The target is the Gnk2-homologous domain of cysteine-rich repeat secretory protein 26 from Arabidopsis thaliana. The site spans the face of a beta sheet, a neighboring helix and the loops around them, and the binder is a nanobody.

Target sequence: YLNHQCNNTQGRYTHGSTFEKNLNQVLHNISNLDLRYGYAYVSNVVAYKVSKDPNIVFVLLQCRGDSFGSKCHSCLSTAVSGLRERCPGNRGATIWYDQCLLEISSVDS

Starting nanobody: EVQLLESGGGEVQPGGSLRLSCAASGFIFSLVGISWYRQAPGKQREWVSTITNGGRTGYAESVKGRFTISRDNAKNTLYLQMSSLRAEDTAVYYCATLLMVEDSDGTTTLREYWGQGTLVTVKP

Computed backbone of the complex, before any changes:
Amino acid sequence: YLNHQCNNTQGRYTHGSTFEKNLNQVLHNISNLDLRYGYAYVSNVVAYKVSKDPNIVFVLLQCRGDSFGSKCHSCLSTAVSGLRERCPGNRGATIWYDQCLLEISSVDS
Amino acid sequence: EVQLLESGGGEVQPGGSLRLSCAASGFIFSLVGISWYRQAPGKQREWVSTITNGGRTGYAESVKGRFTISRDNAKNTLYLQMSSLRAEDTAVYYCATLLMVEDSDGTTTLREYWGQGTLVTVKP
Repeated sequence: YLNHQCNNTQGRYTHGSTFEKNLNQVLHNISNLDLRYGYAYVSNVVAYKVSKDPNIVFVLLQCRGDSFGSKCHSCLSTAVSGLRERCPGNRGATIWYDQCLLEISSVDS
Repeated sequence: EVQLLESGGGEVQPGGSLRLSCAASGFIFSLVGISWYRQAPGKQREWVSTITNGGRTGYAESVKGRFTISRDNAKNTLYLQMSSLRAEDTAVYYCATLLMVEDSDGTTTLREYWGQGTLVTVKP
């Protein structure tokens, strides 16, 4: 663990909310990538036509160049848990570890 | 149908410049991040640069200060401005994106989409 930032300007979400469901879906799908390039930037919808959807989620994962593949997967798992612990219910947050960073957002950045 | 089409590759002298383009269609370009990758002959494909939907950029260390990624959302086009080119930059350059798609059974799958590539040759 290196640092974290909770972005309170994007609002909050509750357990069981549509935002949390969409976040978990994106995180699950990123975890299914082989991550051989150590980078993923994904939203929960492809043909989504509304930037004003309150439940749209963006996720950024970036691993260090020496932490691709299985190390990137391990860091992602750690980062997801760390974000939920340190920024519970925030729709926007970033966490930094030695091997990776993870950012969630409800707006494009 | 998702399509990515690279163009702008060619031969260039060391120290020269090229601008690559990637035309995107079949998805809402402004809602996704998009990246450049490259593959030199006999080597593994490597990440070069990414631009987020909000315009934040990231670069591989080997290209920082020499390459600039940009996007024009009105034209659904991604760019890579390459300068101070070196022989080591010789590669096929690909644009790529990650899209969440709904399958016919209602499940969502994250899929990688790649263009066909454009060849950049920096003469020795």

Every structure here, and every gain, loss or tie in binding, is computed rather than measured. Numbering is sequential along each chain, not by an antibody scheme. All changes are in the binder, and each candidate is compared with the parent sequence, the best design so far.

## Candidate 1: G33S

In CDR1, G33 only grazes target Y41. What does G33S do?

Result: Predicted binding is weaker. Serine rests against target Y41, but binder N53 loses its hydrogen bond to that tyrosine. Even a small side chain may crowd this spot.

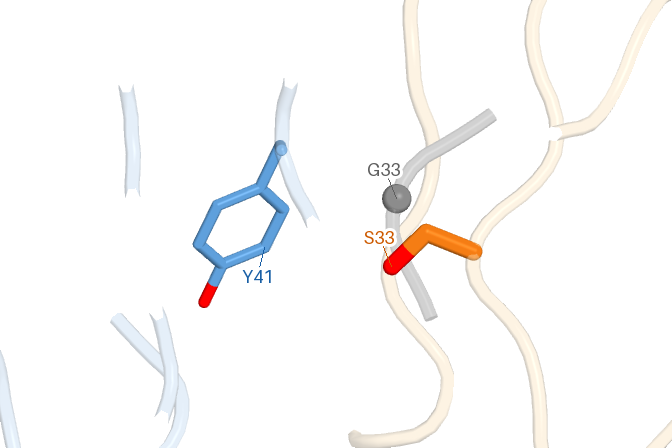
G33S beside target Y41, with the old side chain gray, the new one orange and target residues blue. The close-ups each come from a single predicted structure, whose polar contacts are dashed; the text counts only contacts that most of the models share.

## Candidate 2: L31I

L31 in CDR1 lightly brushes target S43 and F58. How does L31I compare?

Result: Predicted binding is about the same. Isoleucine meets target V45, apparently an even trade between similar hydrophobic side chains. L31 stays.

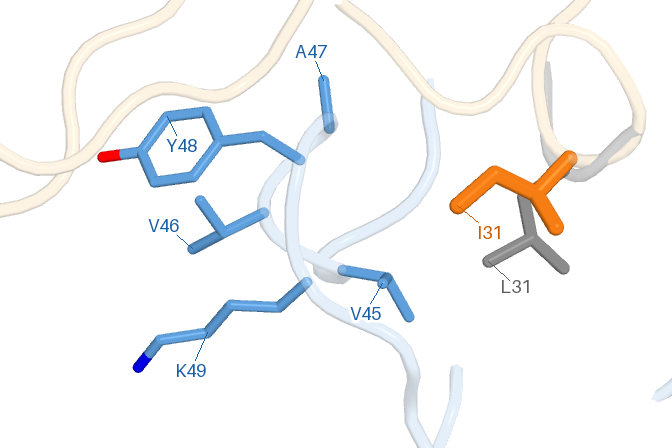
L31I with target V45, V46, A47, Y48 and K49.

## Candidate 3: N53R, G58M, L99Q

N53 in CDR2 hydrogen-bonds to target Y41 and touches target F58 and D108. Binder G58 (CDR2) and L99 (CDR3) have no lasting contacts. What follows from N53R, G58M and L99Q?

Result: The candidate is predicted to bind better and becomes the parent sequence. Arginine trades the hydrogen bond for a salt bridge with target D108, methionine reaches target L60, and glutamine meets target A47. Binder T50 and G54 gain hydrogen bonds, while E112 loses its salt bridge to target R36. Charge pairing and broader packing may both help, but no change can be credited alone.

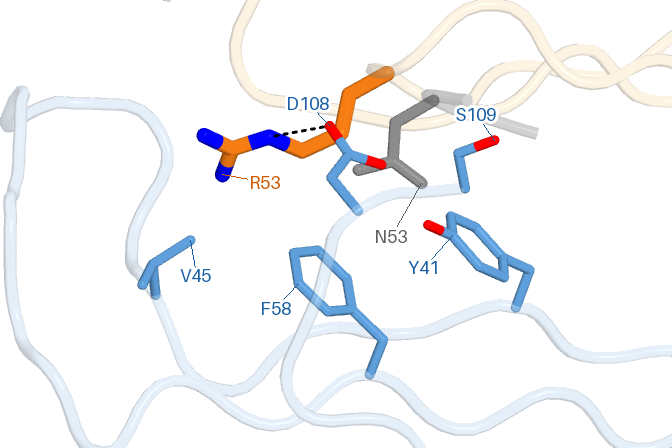
N53R among target Y41, V45, F58, D108 and S109.

## Candidate 4: G33W, R53V

Binder G33 lies near target Y41, and binder R53 pairs with target D108. How do G33W and R53V fare?

Result: Predicted binding is far weaker. Tryptophan contacts target Y41, F58 and D108, while valine offers only a backbone hydrogen bond in place of the salt bridge. Contacts with target A47 and L60 also drop away, suggesting that the bulky ring displaces the binder.

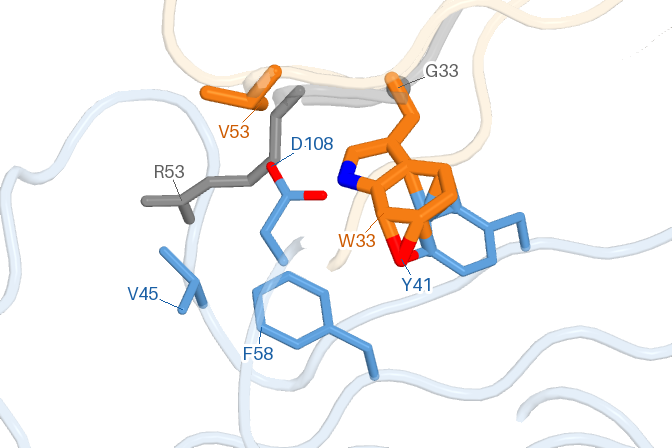
R53V and G33W with target Y41, V45, F58 and D108.

## Candidate 5: D103V

D103 in CDR3 has no consistent partner on the target. Does D103V matter?

Result: The change is computed to be neutral and is not kept. Valine finds no partner either.

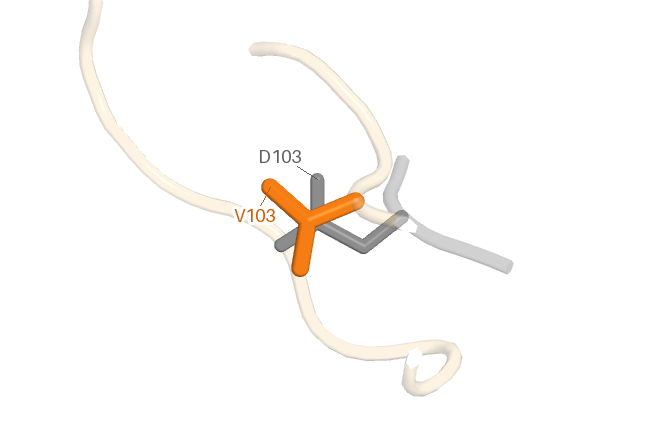
D103V, with no target residue near enough to draw.

## Candidate 6: E112M

E112 in CDR3 sits near target D34, another negative charge. What is the effect of E112M?

Result: Predicted binding is essentially unchanged, and the parent sequence stands. Methionine removes the like-charge pairing but makes no lasting contact. Binder M100 shifts from target Q25 and V42 to V26, and binder L110 loses a backbone hydrogen bond to target N29, perhaps offsetting any relief.

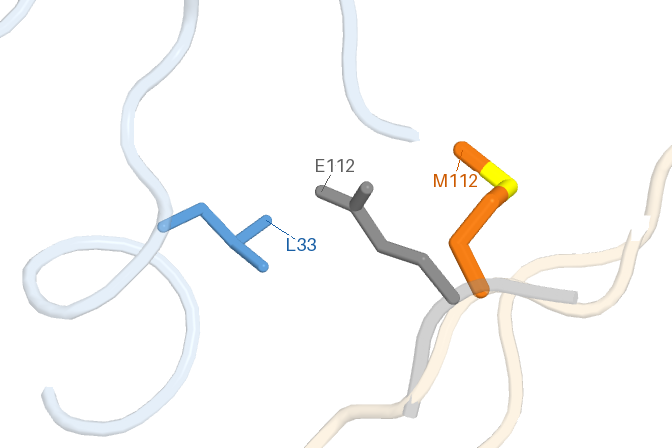
E112M near target L33.

## Candidate 7: D103V, E112M

Binder D103 lacks a partner, and E112 still lies near target D34. What happens when D103V and E112M are combined?

Result: The pair is computed to be favorable, and both changes carry forward. Neither new residue holds on to the target. Contacts shift as with E112M alone, plus a hydrogen bond from binder T108 to target N29. Two small benefits of shedding negative charge may add up, though the contacts do not settle this.

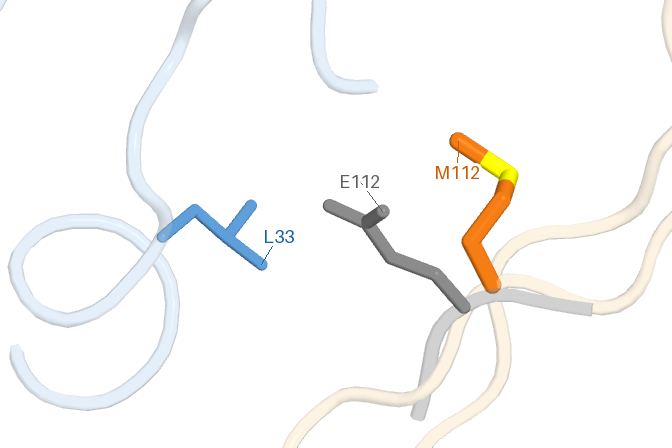
E112M, one of the two changes, near target L33.

## Candidate 8: L110V

L110 in CDR3 nestles among target N29, I30, L33 and V42, between helix and sheet. How does L110V fare?

Result: The candidate is predicted to bind worse. Valine keeps the other contacts but misses target I30, so leucine's extra reach probably matters.

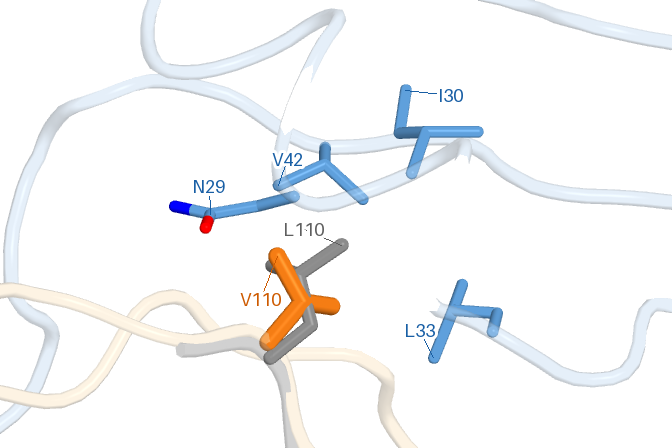
L110V with target N29, I30, L33 and V42.

## Candidate 9: I28T, M58W

I28 in CDR1 lies along target A47, Y48 and K49, sharing a backbone hydrogen bond with the alanine. Binder M58 touches target L60. What do I28T and M58W do?

Result: Together they are computed to be strongly unfavorable. Threonine hydrogen-bonds to the backbone of target A47 but gives up the packing along that loop. Tryptophan adds contact with target Q62. Lost loop packing is a plausible cause, although the larger ring could contribute.

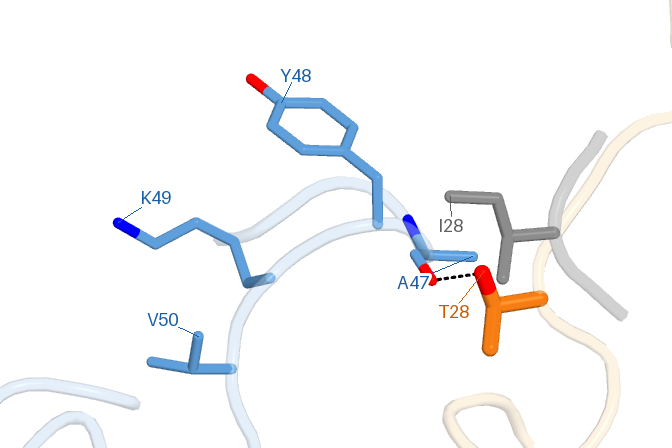
I28T beside target A47, Y48, K49 and V50.

## Candidate 10: F27Y

F27 in CDR1 leans on target A47. What comes of adding a hydroxyl with F27Y?

Result: Predicted binding is stronger, and Y27 joins the parent sequence. The ring keeps the same partner. Binder T52 gains a hydrogen bond to target D108 and binder M100 reaches target N44, while the binder's R53 salt bridge and Q99 contact lapse. The benefit seems indirect, with no evident partner for the hydroxyl.

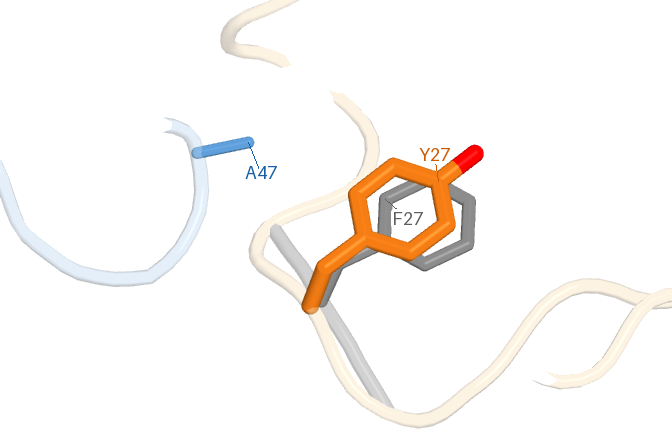
F27Y next to target A47.

## Candidate 11: R56L, T109L

R56 in CDR2 forms a salt bridge with target E103 and touches target S109, while T109 in CDR3 skims target N29. How do R56L and T109L compare?

Result: This candidate is predicted to bind worse. Binder L56 still touches target S109 but cannot pair with a charge, and binder L109 gains nothing. The missing salt bridge is the likelier cause.

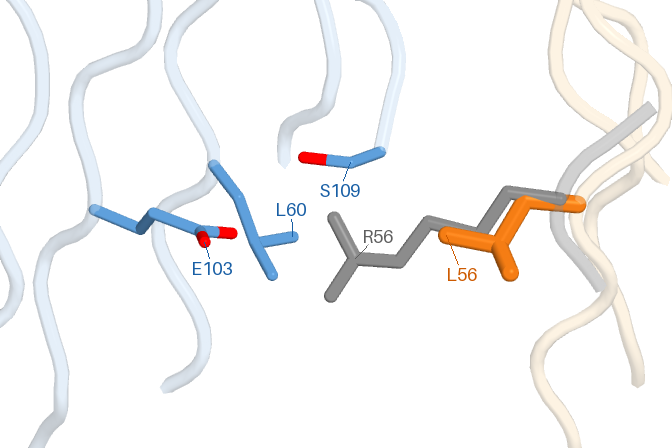
R56L with target L60, E103 and S109.

## Candidate 12: L31W, V32M, E102I

In CDR1, L31 now touches target V45, A47 and V50, and V32 meets the same alanine. E102 in CDR3 hydrogen-bonds to target Y48. What about L31W, V32M and E102I?

Result: Predicted binding is much weaker. Tryptophan extends to target S51 and I56, methionine loses contact, and isoleucine exchanges the hydrogen bond for packing against target V46. Binder I28 loses its hold on target A47 and Y48, so the added bulk may pry CDR1 off this loop.

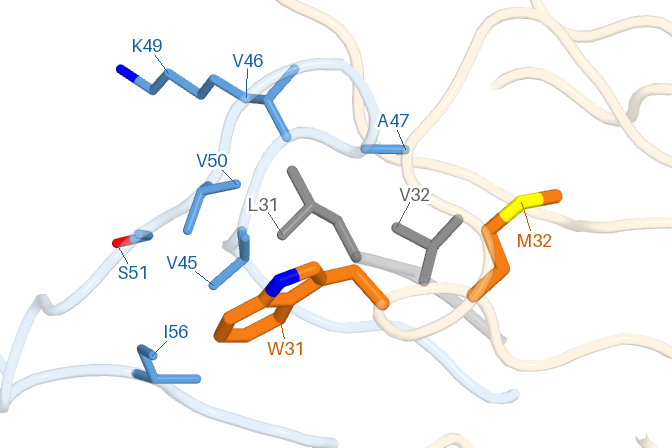
L31W and V32M with target V45, A47, V50, S51 and I56.

## Candidate 13: Y27I, T108L

Binder Y27 rests on target A47, and T108 in CDR3 hydrogen-bonds to target Q25 and N29. What follows from Y27I and T108L?

Result: The pair is computed to be unfavorable. Isoleucine still meets target A47, but binder I28 and L31 no longer pack there. Leucine touches target Q25 without either hydrogen bond. Either loss could be responsible.

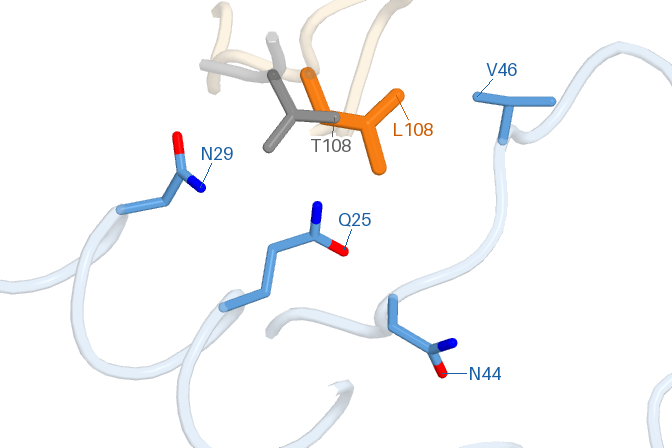
T108L with target Q25, N29, N44 and V46.

## Candidate 14: Y27F, I28T, T108V

Binder Y27 and I28 contact the target's A47 loop, while binder T108 bonds to the helix. How do Y27F, I28T and T108V fare?

Result: The candidate is predicted to bind far worse. Phenylalanine stays on target A47, threonine again forfeits the loop packing, and valine lacks the hydroxyl that bonded to target Q25 and N29. These costs probably compound that of undoing F27Y.

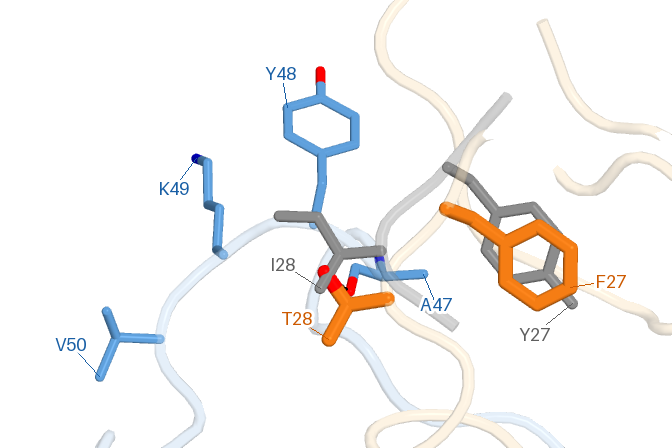
I28T and Y27F beside target A47, Y48, K49 and V50.

## Candidate 15: T50S, R56T

In CDR2, T50 touches and hydrogen-bonds to target Y39, and R56 pairs with target E103. What do T50S and R56T do?

Result: Predicted binding is weaker. Serine preserves both interactions with target Y39. Threonine bonds to the backbone of target S109, but the salt bridge and two hydrogen bonds to target D108 disappear. As with R56L, losing arginine is the likely cost.

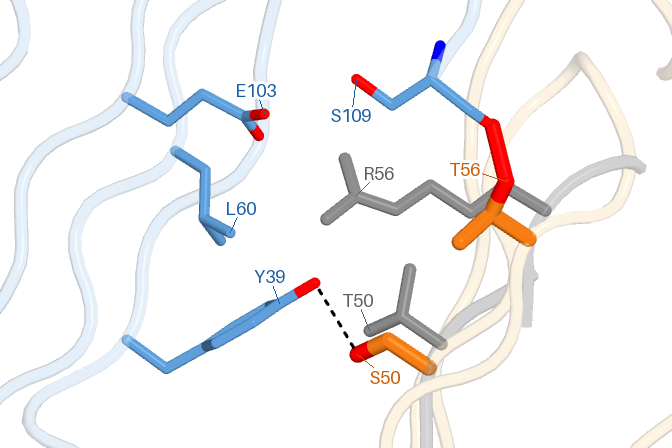
R56T and T50S with target Y39, L60, E103 and S109.

## Candidate 16: M58Y, T108P, M112A

Binder M58 now spans target Y41 and L60, binder T108 bonds to the helix, and binder M112 has no partner. What is the effect of M58Y, T108P and M112A?

Result: The set is computed to be strongly unfavorable. Tyrosine keeps only target L60, and alanine makes no contact. Backbone bonds to target N29 replace threonine's hydrogen bonds, while binder T50 and T52 lose theirs. A rigid ring may unsettle CDR2, though the changes cannot be separated.

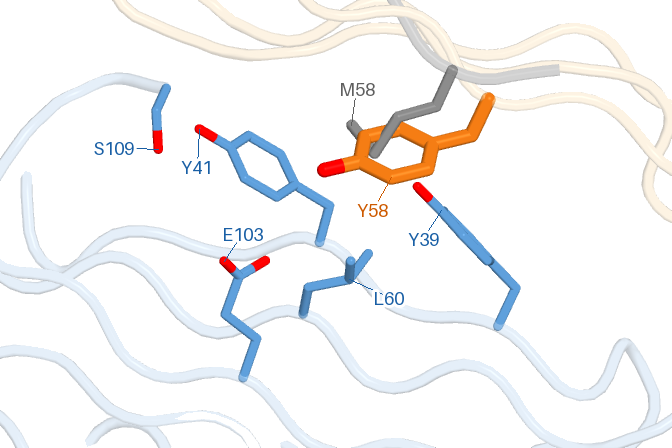
M58Y among target Y39, Y41, L60, E103 and S109.

## Candidate 17: I28T, V103T

Binder I28 covers target A47, Y48 and K49, whereas binder V103 has no lasting contact. How do I28T and V103T compare?

Result: The candidate is predicted to bind worse. Binder T28 keeps the backbone bond to target A47 and adds another hydrogen bond, yet loses the packing. Binder T103 remains unengaged, which suggests that the extra bond cannot replace isoleucine's nonpolar surface.

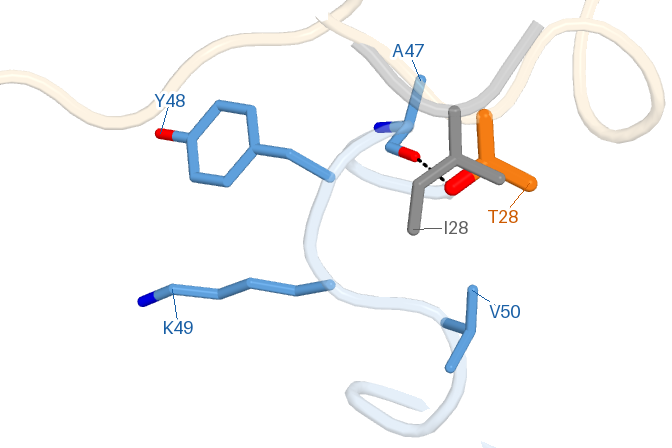
I28T against target A47, Y48, K49 and V50.

## Candidate 18: L98I

L98 in CDR3 sits against target L33, A40 and V42. What does moving its branch point with L98I do?

Result: The change is computed to be unfavorable. Isoleucine retains target A40 and V42 but loses L33, so shape appears to count here as well as hydrophobicity.

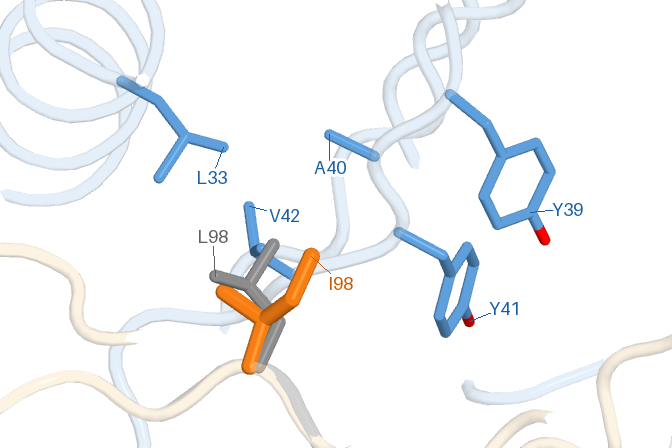
L98I with target L33, Y39, A40, Y41 and V42.

## Candidate 19: T52I

T52 in CDR2 touches target Y41 and hydrogen-bonds to target D108. How does T52I fare?

Result: Predicted binding is far weaker. Isoleucine touches both residues without the hydrogen bond, and binder E102 loses its bond to target Y48. Covering a carboxylate with a nonpolar group is probably costly.

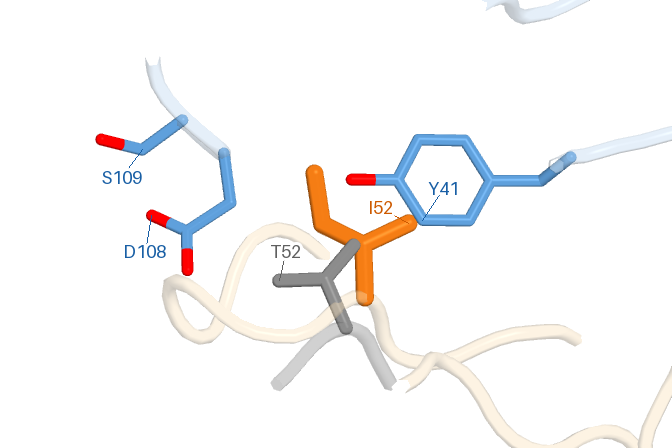
T52I with target Y41, D108 and S109.

## What this target wants

The best design is candidate 10, which carries F27Y, N53R, G58M, L99Q, D103V and E112M. It is predicted to bind far better than the start, and its interface is modelled with confidence.

Final nanobody: EVQLLESGGGEVQPGGSLRLSCAASGYIFSLVGISWYRQAPGKQREWVSTITRGGRTMYAESVKGRFTISRDNAKNTLYLQMSSLRAEDTAVYYCATLQMVEVSDGTTTLRMYWGQGTLVTVKP

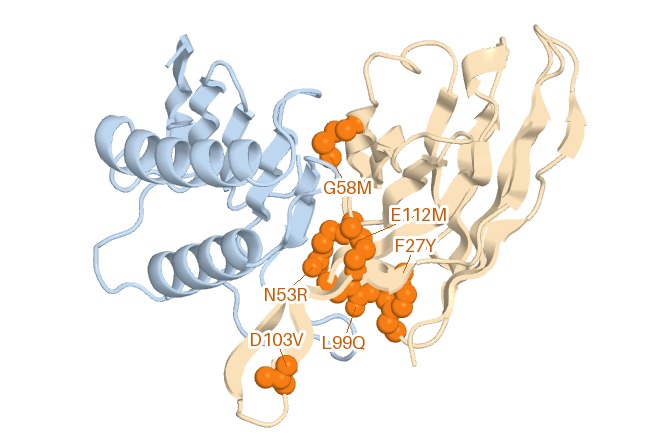
The final complex, with the target pale blue, the binder pale orange and side chains that differ from the start as orange spheres.

In CDR1, the predictions favor tyrosine at 27 and medium-sized hydrophobic residues at 28, 31 and 32 against the target's A47 loop, with glycine at 33. In CDR3, they favor leucines at 98 and 110 for the nonpolar patch around target L33 and V42. Threonine at 108 seems to suit target Q25 and N29, and uncharged residues at 103 and 112 help when introduced together.

In CDR2, they favor a hydroxyl at 52 for target D108. Combined changes also point to arginines at 53 and 56 near target D108 and E103, and flexible methionine at 58 over target Y41 and L60. Binder framework residues Y37, R45 and W114 surround target Y37 but are untested.

The predictions argue against adding bulk at binder positions 31 to 33, making 28 polar, reshaping the two CDR3 leucines, or putting hydrophobic side chains where hydrogen bonds and salt bridges form.